# Side-chain substitutions in a nanobody directed at human TLR5

A glutamate in a surface loop of human Toll-like receptor 5 (TLR5), the innate immune sensor of bacterial flagellin, is the most distinctive residue of this site: the starting nanobody surrounds it with serines and a tryptophan. All structures and binding outcomes described here are computational estimates, and none has been measured.

Target sequence: YKYDAYLCFSSKDFTWVQNALLKHLDTQYSDQNRFNLCFEERDFVPGENRIANIQDAIWNSRKIVCLVSRHFLRDGWCLEAFSYAQGRCLSDLNSALIMVVVGSLSQYQLMKHQSIRGFVQKQQYLRWPEDLQDVGWFLHKLSQQI

Starting nanobody: EVQLVESGGGLVQPGGSLRLSCAASGFTFSDYAMGWFRQAPGQEREFVALISWSGGSTDYSDSAKGRFTISRDNAKNTVYLQMNSLKPEDTGVYFCAAVQYIYDSSGTYDYWGQGTQVTVSS

Folding the sequences together gives this model.
């Protein structure tokens, strides 16, 4: 694989993704970090078909991390990427797709979205912590799953 | 348009109390963690307190612990800072800030207020 993980997130969440995740995980942000990550704002080819860029990122990445926020759920491209990533993982009992719920989304609110409903019903997701003291432990746990 | 408007600052004697308020508009308040910061003249802005979007988790600077209490009322789109046992070193401009998805106490915040002056002096 070209990448350890593709981070799929809404562009409206980019500042949080950069400061909370990329600065601590991505080798291009620090050589102390562990993972070669892919994300749209840096790694997509401008002017190329957006669905083709998403499919290439999913195909060339060992893991797919979907950062499911309220913005993600309102973005048809993010939901399409989630569905496509599930299709890649159908033959693997250990899913390559990692779902991370971010923000004030309840299980009831998540269940309204057909694309993610299977993951939500099985409680197959991580939740970004509300308590600052748990952020470091969460990053360690996410790193173990990548 | 996003607005954060602080109020409740003023002049108070050492040992006194003040309650700061920050009224928020232009965004879904219940999706945001809220923080208070302060800045004394000639100094960098420093973290004071933070409250999660539900109000279920709070964090304080060492100087604020035990004296200050952050709270929020999501029905009124308002965050509060109750400041007790005030000291001259608490003097400064107090800023309200909002961030979606908390990640550290001193990190980048999405929105900032204009600030309210707090002066603790005999």
């Amino acid at each position: 694989y070209k990448y350890d993980a593709y981070l799929c997130f809404s562009s409206k969440d980019f500042t949080w993704v950069q400061n909370a995740l990329l600065k601590h995980l991505d080798t291009q942000y620090s050589d102390q970090n562990r993972f070669n990550l892919c994300f749209e704002e840096r790694d997509f080819v401008p002017g190329e078909n957006r669905i083709a860029n998403i499919q290439d990122a999913i195909w060339n990445s060992r893991k797919i991390v979907c950062l499911v926020s309220r913005h993600f759920l309102r973005d048809g491209w993010c939901l399409e990427a989630f569905s496509y990533a599930q299709g890649r993982c159908l033959s693997d009992l250990n899913s390559a797709l990692i779902m991370v719920v971010v923000g004030s989304l309840s299980q009831y609110q998540l269940m309204k979205h057909q694309s993610i409903r299977g993951f939500v019903q099985k409680q197959q997701y991580l939740r970004w912590p509300e308590d600052l003291q748990d952020v470091g432990w969460f990053l360690h746990k996410l790193s173990q799953q990548i | 348009e996003v607005q954060l408007v602080e109020s409740g600052g003023g002049l108070v004697q050492p040992g006194g109390s003040l309650r700061l308020s920050c009224a928020a508009s232009g965004f879904t308040f219940s999706d945001y963690a809220m923080g208070w910061f302060r800045q004394a003249p000639g100094q960098e802005r420093e973290f004071v307190a933070l409250i999660s979007w539900s109000g279920g988790s709070t964090d304080y600077s060492d100087s604020a612990k035990g004296r200050f209490t952050i709270s929020r009322d999501n029905a009124k789109n308002t965050v509060y800072l109750q400041m007790n046992s005030l000291k001259p070193e608490d003097t400064g401009v107090y800023f309200c800030a909002a961030v979606q998805y908390i990640y550290d106490s001193s990190g980048t915040y999405d929105y900032w207020g204009q600030g309210t002056q707090v002066t603790v002096s005999s």

Numbering is sequential along each chain rather than by an antibody scheme, and residues belong to the binder unless assigned to the target. The glutamate, target Glu130, forms hydrogen bonds with Ser52 and Ser54 of CDR2. In CDR1, Asp31 makes a salt bridge with target Arg70, while Tyr101, Ile102 and Tyr103 of CDR3 cover a surface that includes target Trp16 and Leu132. Each trial modifies the incumbent, the best design so far, and is compared with it.

## Trial 1: Q100E/I102R

In CDR3, Gln100 only grazes target Trp16 and His71, while Ile102 rests on target Leu132 and makes a backbone hydrogen bond to target Trp128. For Q100E/I102R, predicted binding is higher, and this design becomes the incumbent.

Glu100 gains a hydrogen bond to target His71 and Arg102 keeps the isoleucine's contacts, although Tyr103 loses its hydrogen bond to target Asn19. The carboxylate plausibly suits the histidine and its basic neighbour, target Arg70, but the two substitutions are not tested separately.

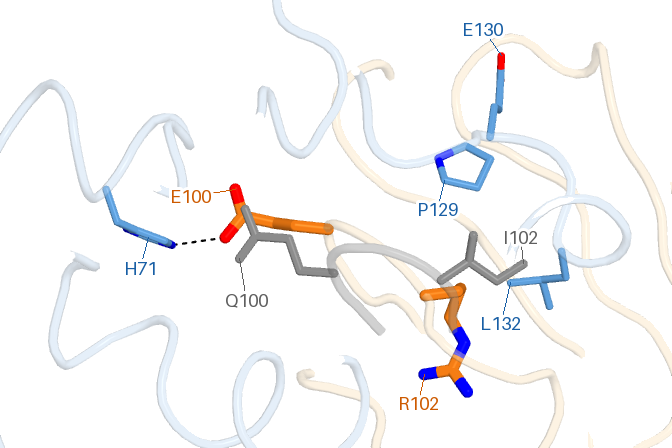
I102R and Q100E near target His71, Glu130 and Leu132, with old side chains gray, new ones orange and target residues blue. The close-ups each come from a single predicted structure, whose polar contacts are dashed; a bond that most other predictions lack is treated as absent in the text.

## Trial 2: W53M/R102L

Trp53 of CDR2 lies against target Gly103, Ser104 and Glu130, and Arg102 contacts target Trp128 and Leu132. With W53M/R102L, modelled binding stays about level, and the incumbent stands.

Both replacements keep those contacts. Glu100 gains a salt bridge to target Arg70, and Tyr103 regains its bond to target Asn19, without net benefit. Methionine appears able to supply much of the ring's packing.

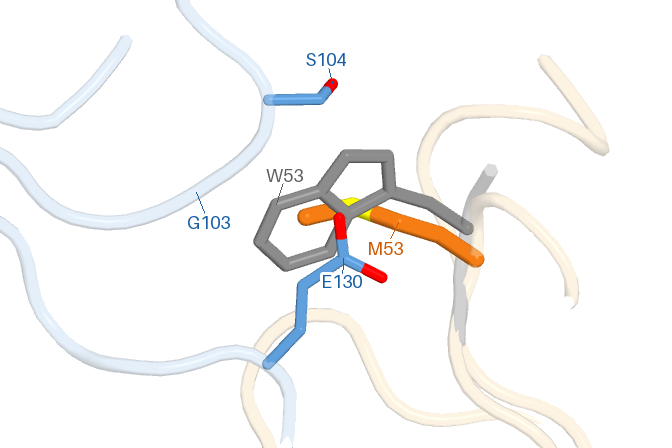
W53M beside target Gly103, Ser104 and Glu130.

## Trial 3: E100S/R102I

Glu100 hydrogen-bonds to target His71, and Arg102 meets target Trp128 and Leu132. Following E100S/R102I, the nanobody is predicted to bind more weakly, so the pair is dropped.

Ile102 preserves the contacts at its position, whereas Ser100 loses the hydrogen bond and merely brushes target Gly103. The likelier cause is therefore the short, uncharged serine.

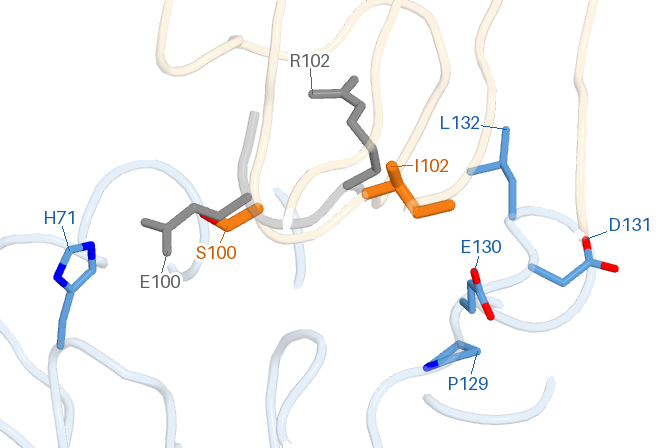
R102I and E100S with target His71, Glu130 and Leu132.

## Trial 4: R102I/D104G

Arg102 leans on target Leu132, which Asp104 of CDR3 scarcely reaches. Carrying R102I/D104G, the binder is expected to attach far less firmly, and the incumbent remains.

No reliable pose emerges, so new contacts cannot be assigned. Since isoleucine already fits in the starting design, suspicion falls on glycine, whose flexibility may unsettle the loop.

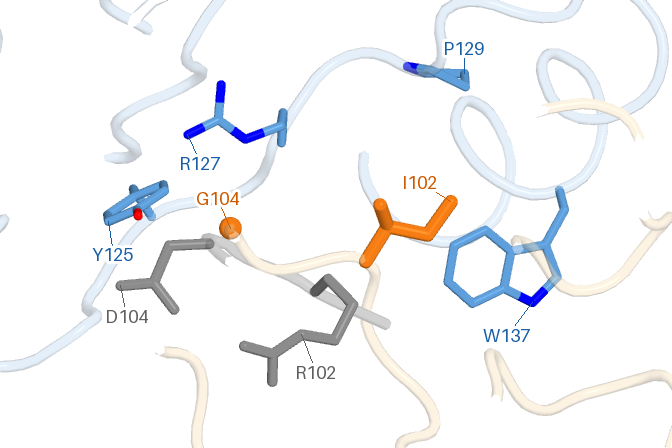
R102I and D104G, with the old binder superimposed on the new pose, near target Tyr125, Arg127, Pro129 and Trp137.

## Trial 5: R102I/Y109F

Arg102 contacts target Trp128 and Leu132, while Tyr109 of CDR3 has no persistent target partner. The computed effect of R102I/Y109F is to strengthen binding slightly, and both substitutions are carried forward.

Ile102 keeps the same contacts, and Phe109 also lacks a steady partner. Glu100 gains the salt bridge to target Arg70 and Tyr103 the bond to target Asn19, while Trp53 loses its packing against target Gly103. The small gain may reflect these indirect adjustments.

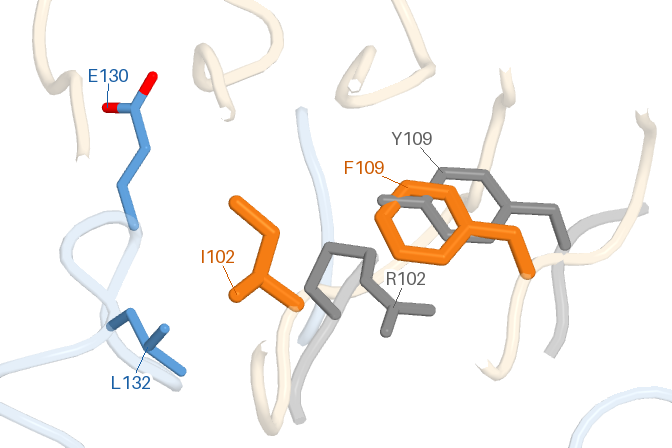
R102I and Y109F, shown with target Glu130 and Leu132.

## Trial 6: A33R/V99I/F109Y

Ala33 of CDR1 and Val99 and Phe109 of CDR3 all lack stable contact with the target. The prediction classifies A33R/V99I/F109Y as strongly affinity-reducing, and the variant is discarded.

The complex cannot be placed with confidence. Tyr109 is accommodated in earlier designs, so the arginine's charge or extra bulk at position 99 is the more plausible cause, though neither is isolated.

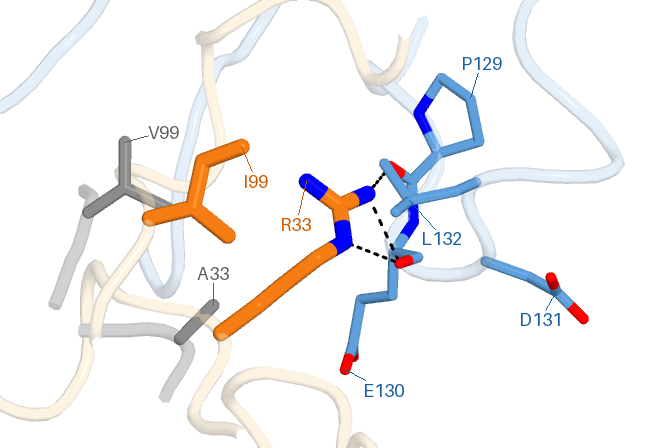
A33R and V99I with target Pro129, Glu130, Asp131 and Leu132.

## Trial 7: V99P/F109Y

Neither Val99 nor Phe109 engages the target consistently. For V99P/F109Y, predicted binding is much lower, leaving the incumbent in place.

Again there is no dependable pose. Proline removes a backbone hydrogen-bond donor and restricts the chain, which may distort the base of CDR3. Together with trial 6, this suggests a structural role for Val99.

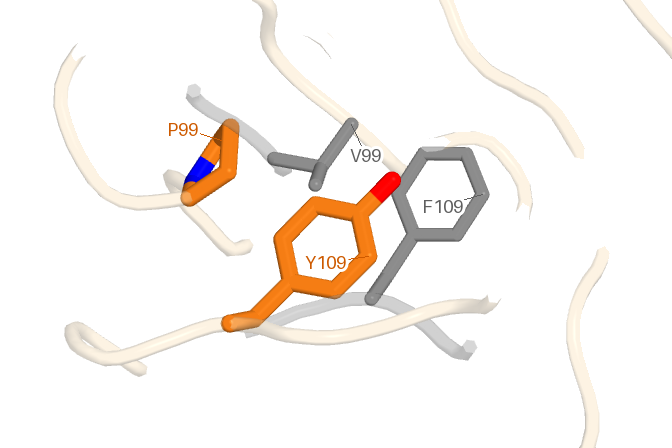
V99P and F109Y, with no target residue near enough to draw.

## Trial 8: S57Y

Ser57 of CDR2 sits against target Asp131. With S57Y, computed binding hardly moves, and serine is retained.

Tyr57 spreads across target Glu130, Asp131 and Leu132. Asp31 adds a backbone hydrogen bond to target Arg70 and Glu100 settles against target His71, but Tyr103 loses its bond to target Asn19. Gains and losses may cancel, so a broader contact need not be a better one.

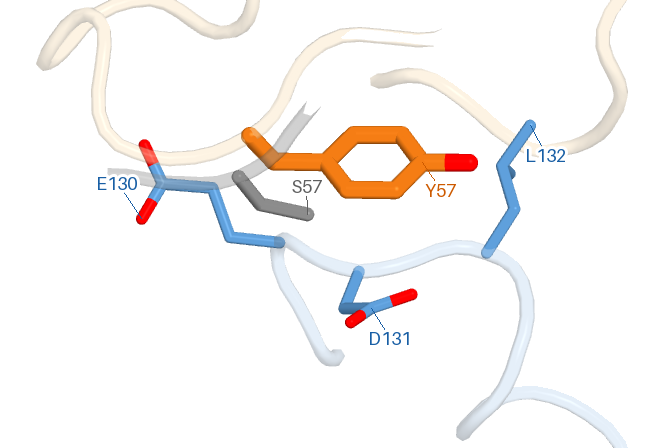
S57Y beside target Glu130, Asp131 and Leu132.

## Trial 9: S30D/F109Y

Ser30 of CDR1 makes glancing contact with target Ser104, and Phe109 has no regular partner. Following S30D/F109Y, the nanobody is predicted to bind more strongly and becomes the incumbent.

Asp30 and Tyr109 remain as peripheral as their predecessors, although Leu50 now packs against target Leu132. The contacts at the substituted positions do not explain the gain.

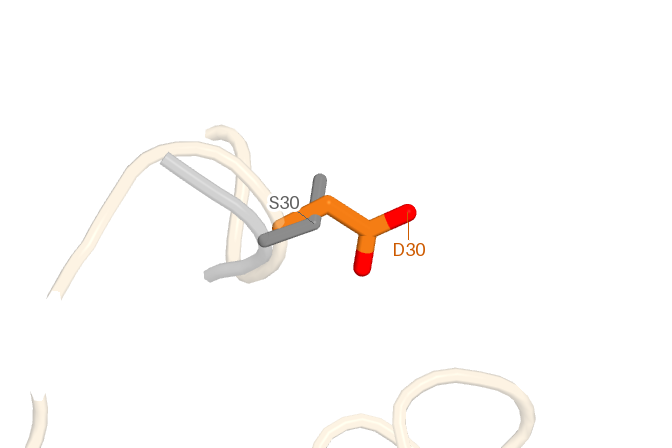
S30D, with no target residue within drawing distance.

## Trial 10: A33T

Ala33 makes no lasting contact with the target. Carrying A33T, the binder is expected to attach less firmly, so alanine stays.

Thr33 finds no partner either. Ser57 gains packing against target Glu130, but Leu50 parts from target Leu132 and Tyr103 loses its bond to target Asn19. A side chain branched close to the backbone may disturb its neighbours without reaching the target.

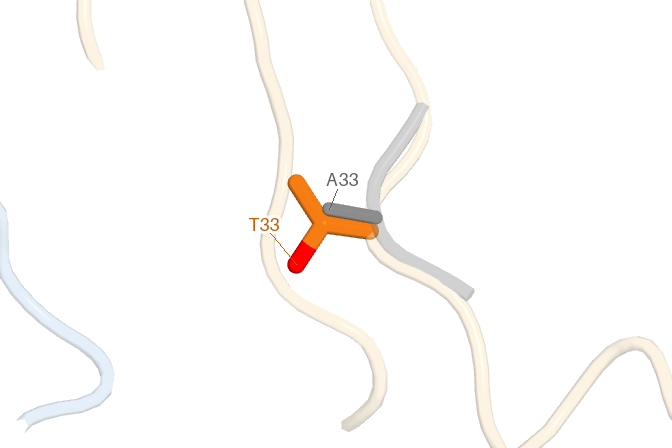
A33T, with no target residue close enough to appear.

## Trial 11: D30S/A33Y/I102M

Asp30 skims target Ser104, Ala33 has no steady contact, and Ile102 engages target Trp128 and Leu132. The modelled effect of D30S/A33Y/I102M is to strengthen binding, and all three substitutions pass into the incumbent.

Tyr33 hydrogen-bonds to the backbone of target Glu130 and lies against both that residue and target Leu132. Ser30 and Met102 keep the previous contacts. Tyr101 adds packing against target Ser69, while the hydrogen bonds from Glu100 to target His71 and from Tyr103 to target Asn19 disappear. Tyrosine seems to span a gap that alanine and threonine cannot, though methionine may also contribute.

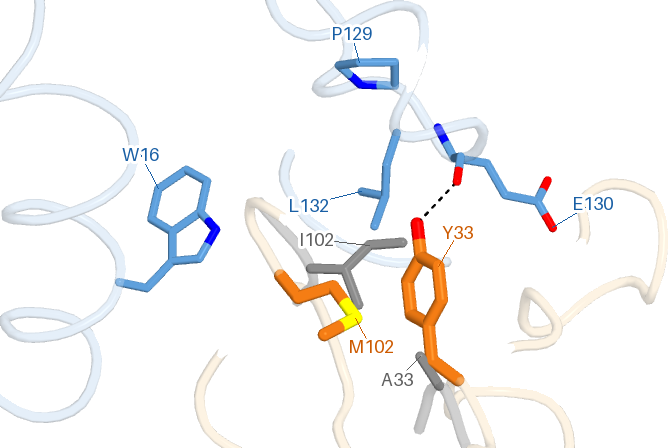
I102M and A33Y with target Trp16, Pro129, Glu130 and Leu132.

## Trial 12: Y33T/M102I

Tyr33 engages target Glu130 and Leu132, and Met102 contacts target Trp128 and Leu132. Y33T/M102I is computed to be affinity-reducing and is not kept.

Ile102 maintains its position's contacts, but Thr33 holds none of the tyrosine's. Loss of the ring and its hydrogen bond is the simplest reading.

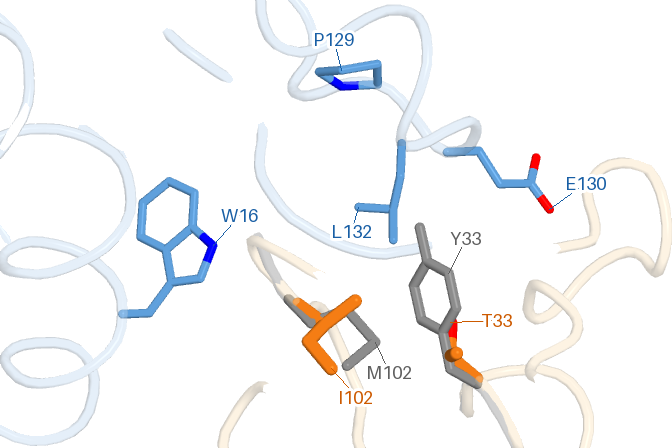
M102I and Y33T with target Trp16, Pro129, Glu130 and Leu132.

## Trial 13: Y33A/E100D/M102I

Tyr33 and Met102 both meet target Leu132, while Glu100 forms a salt bridge with target Arg70. For Y33A/E100D/M102I, predicted binding is far lower, and the incumbent is unchanged.

Ala33 loses the tyrosine's contacts, whereas Ile102 keeps the methionine's. Asp100 retains the salt bridge and also packs against target Arg70. Removing tyrosine probably matters, and the shorter acid may impose a further cost that the contacts do not reveal.

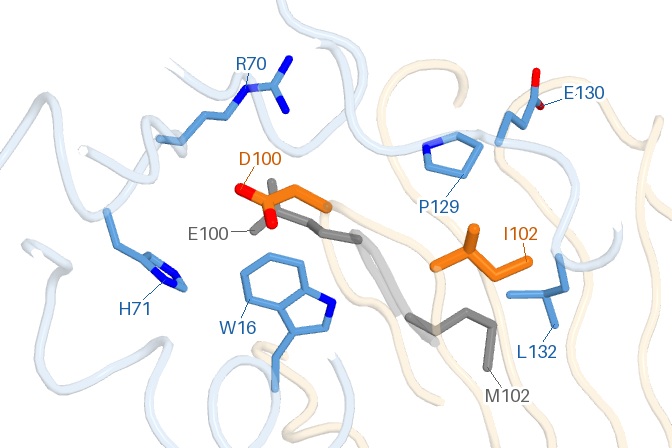
M102I and E100D with target Trp16, Arg70, His71 and Leu132.

## Trial 14: Y33A/S57R/M102I

Tyr33, Ser57 and Met102 all face the target loop running from Trp128 to Leu132, with Ser57 against target Asp131. With Y33A/S57R/M102I, modelled binding falls sharply, and the variant is set aside.

Arg57 forms a salt bridge with target Asp131 and Ile102 keeps the usual contacts, but Ala33 has no steady partner. Glu100 regains its bond to target His71 yet approaches the like charge of target Asp13, and Tyr101 loses packing against target Ser69. The new ion pair apparently cannot offset the missing tyrosine and this possible repulsion.

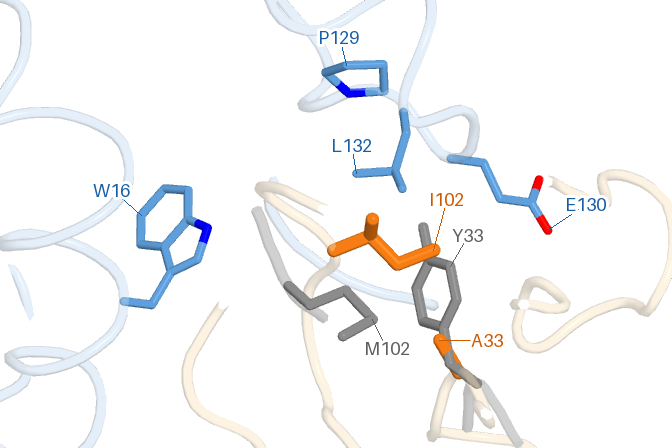
M102I and Y33A with target Trp16, Pro129, Glu130 and Leu132.

## Trial 15: S105A/T108R

In CDR3, Ser105 lightly touches target Leu132, as Thr108 does target Thr15. Following S105A/T108R, the nanobody is predicted to bind about as strongly as before, and neither substitution is adopted.

Ala105 remains marginal, while Arg108 hydrogen-bonds to target Thr15. Tyr101 and Tyr103 gain hydrogen bonds to target Ser69 and His24, respectively, but Tyr33 loses its packing against target Leu132. The new polar contacts may do little more than replace bonds to water.

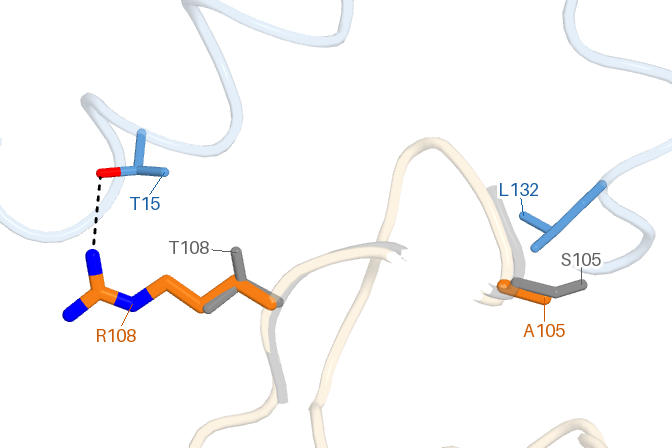
T108R and S105A with target Thr15 and Leu132.

## Trial 16: S105A

Ser105, only just in contact with target Leu132, now changes alone. Carrying S105A, the binder is expected to attach with roughly equal firmness, so the incumbent holds.

Ala105 is similarly peripheral. Tyr103 gains contacts with target His24 and Trp128, while Tyr33 again separates from target Leu132, apparently an even exchange. Comparison with trial 15 suggests that Arg108 also adds little.

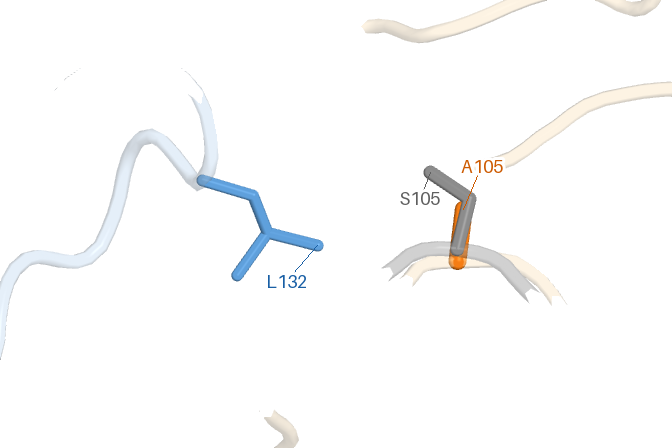
S105A beside target Leu132.

## The resulting design: A33Y/Q100E/I102M

The best design overall comes from trial 11 and is predicted, with a confidently modelled interface, to bind far more strongly than the starting nanobody.

Final sequence: EVQLVESGGGLVQPGGSLRLSCAASGFTFSDYYMGWFRQAPGQEREFVALISWSGGSTDYSDSAKGRFTISRDNAKNTVYLQMNSLKPEDTGVYFCAAVEYMYDSSGTYDYWGQGTQVTVSS

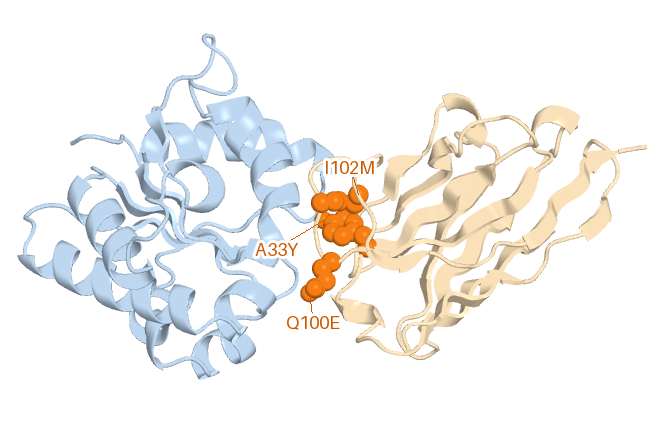
The whole final complex, with the target pale blue, the binder pale orange and the side chains that differ from the start as orange spheres.

The predictions favor a binder that encloses the target loop around Glu130 and Leu132 while presenting acidic side chains, Asp31 and Glu100, to target Arg70. At position 33 they favor tyrosine, which offers both ring packing and a hydrogen bond to the target backbone. Position 102 is more permissive: isoleucine, leucine, methionine and arginine all preserve the backbone bond to target Trp128 and the packing against target Leu132.

The small hydroxyl residues Ser52 and Ser54 hold target Glu130, beside a large nonpolar side chain at position 53. Aromatic Tyr101 covers target Asp13 and Trp16, and Tyr103 covers target Asn19 and Ala20. These serines and tyrosines are never varied, so their importance is inferred from contacts alone.

The predictions give little reward for extra contacts at positions 57 and 108. They disfavor threonine at 33 and, on the evidence of combined substitutions only, a return to alanine or a change to arginine there, a shorter side chain at 100, glycine at 104, and isoleucine or proline in place of Val99.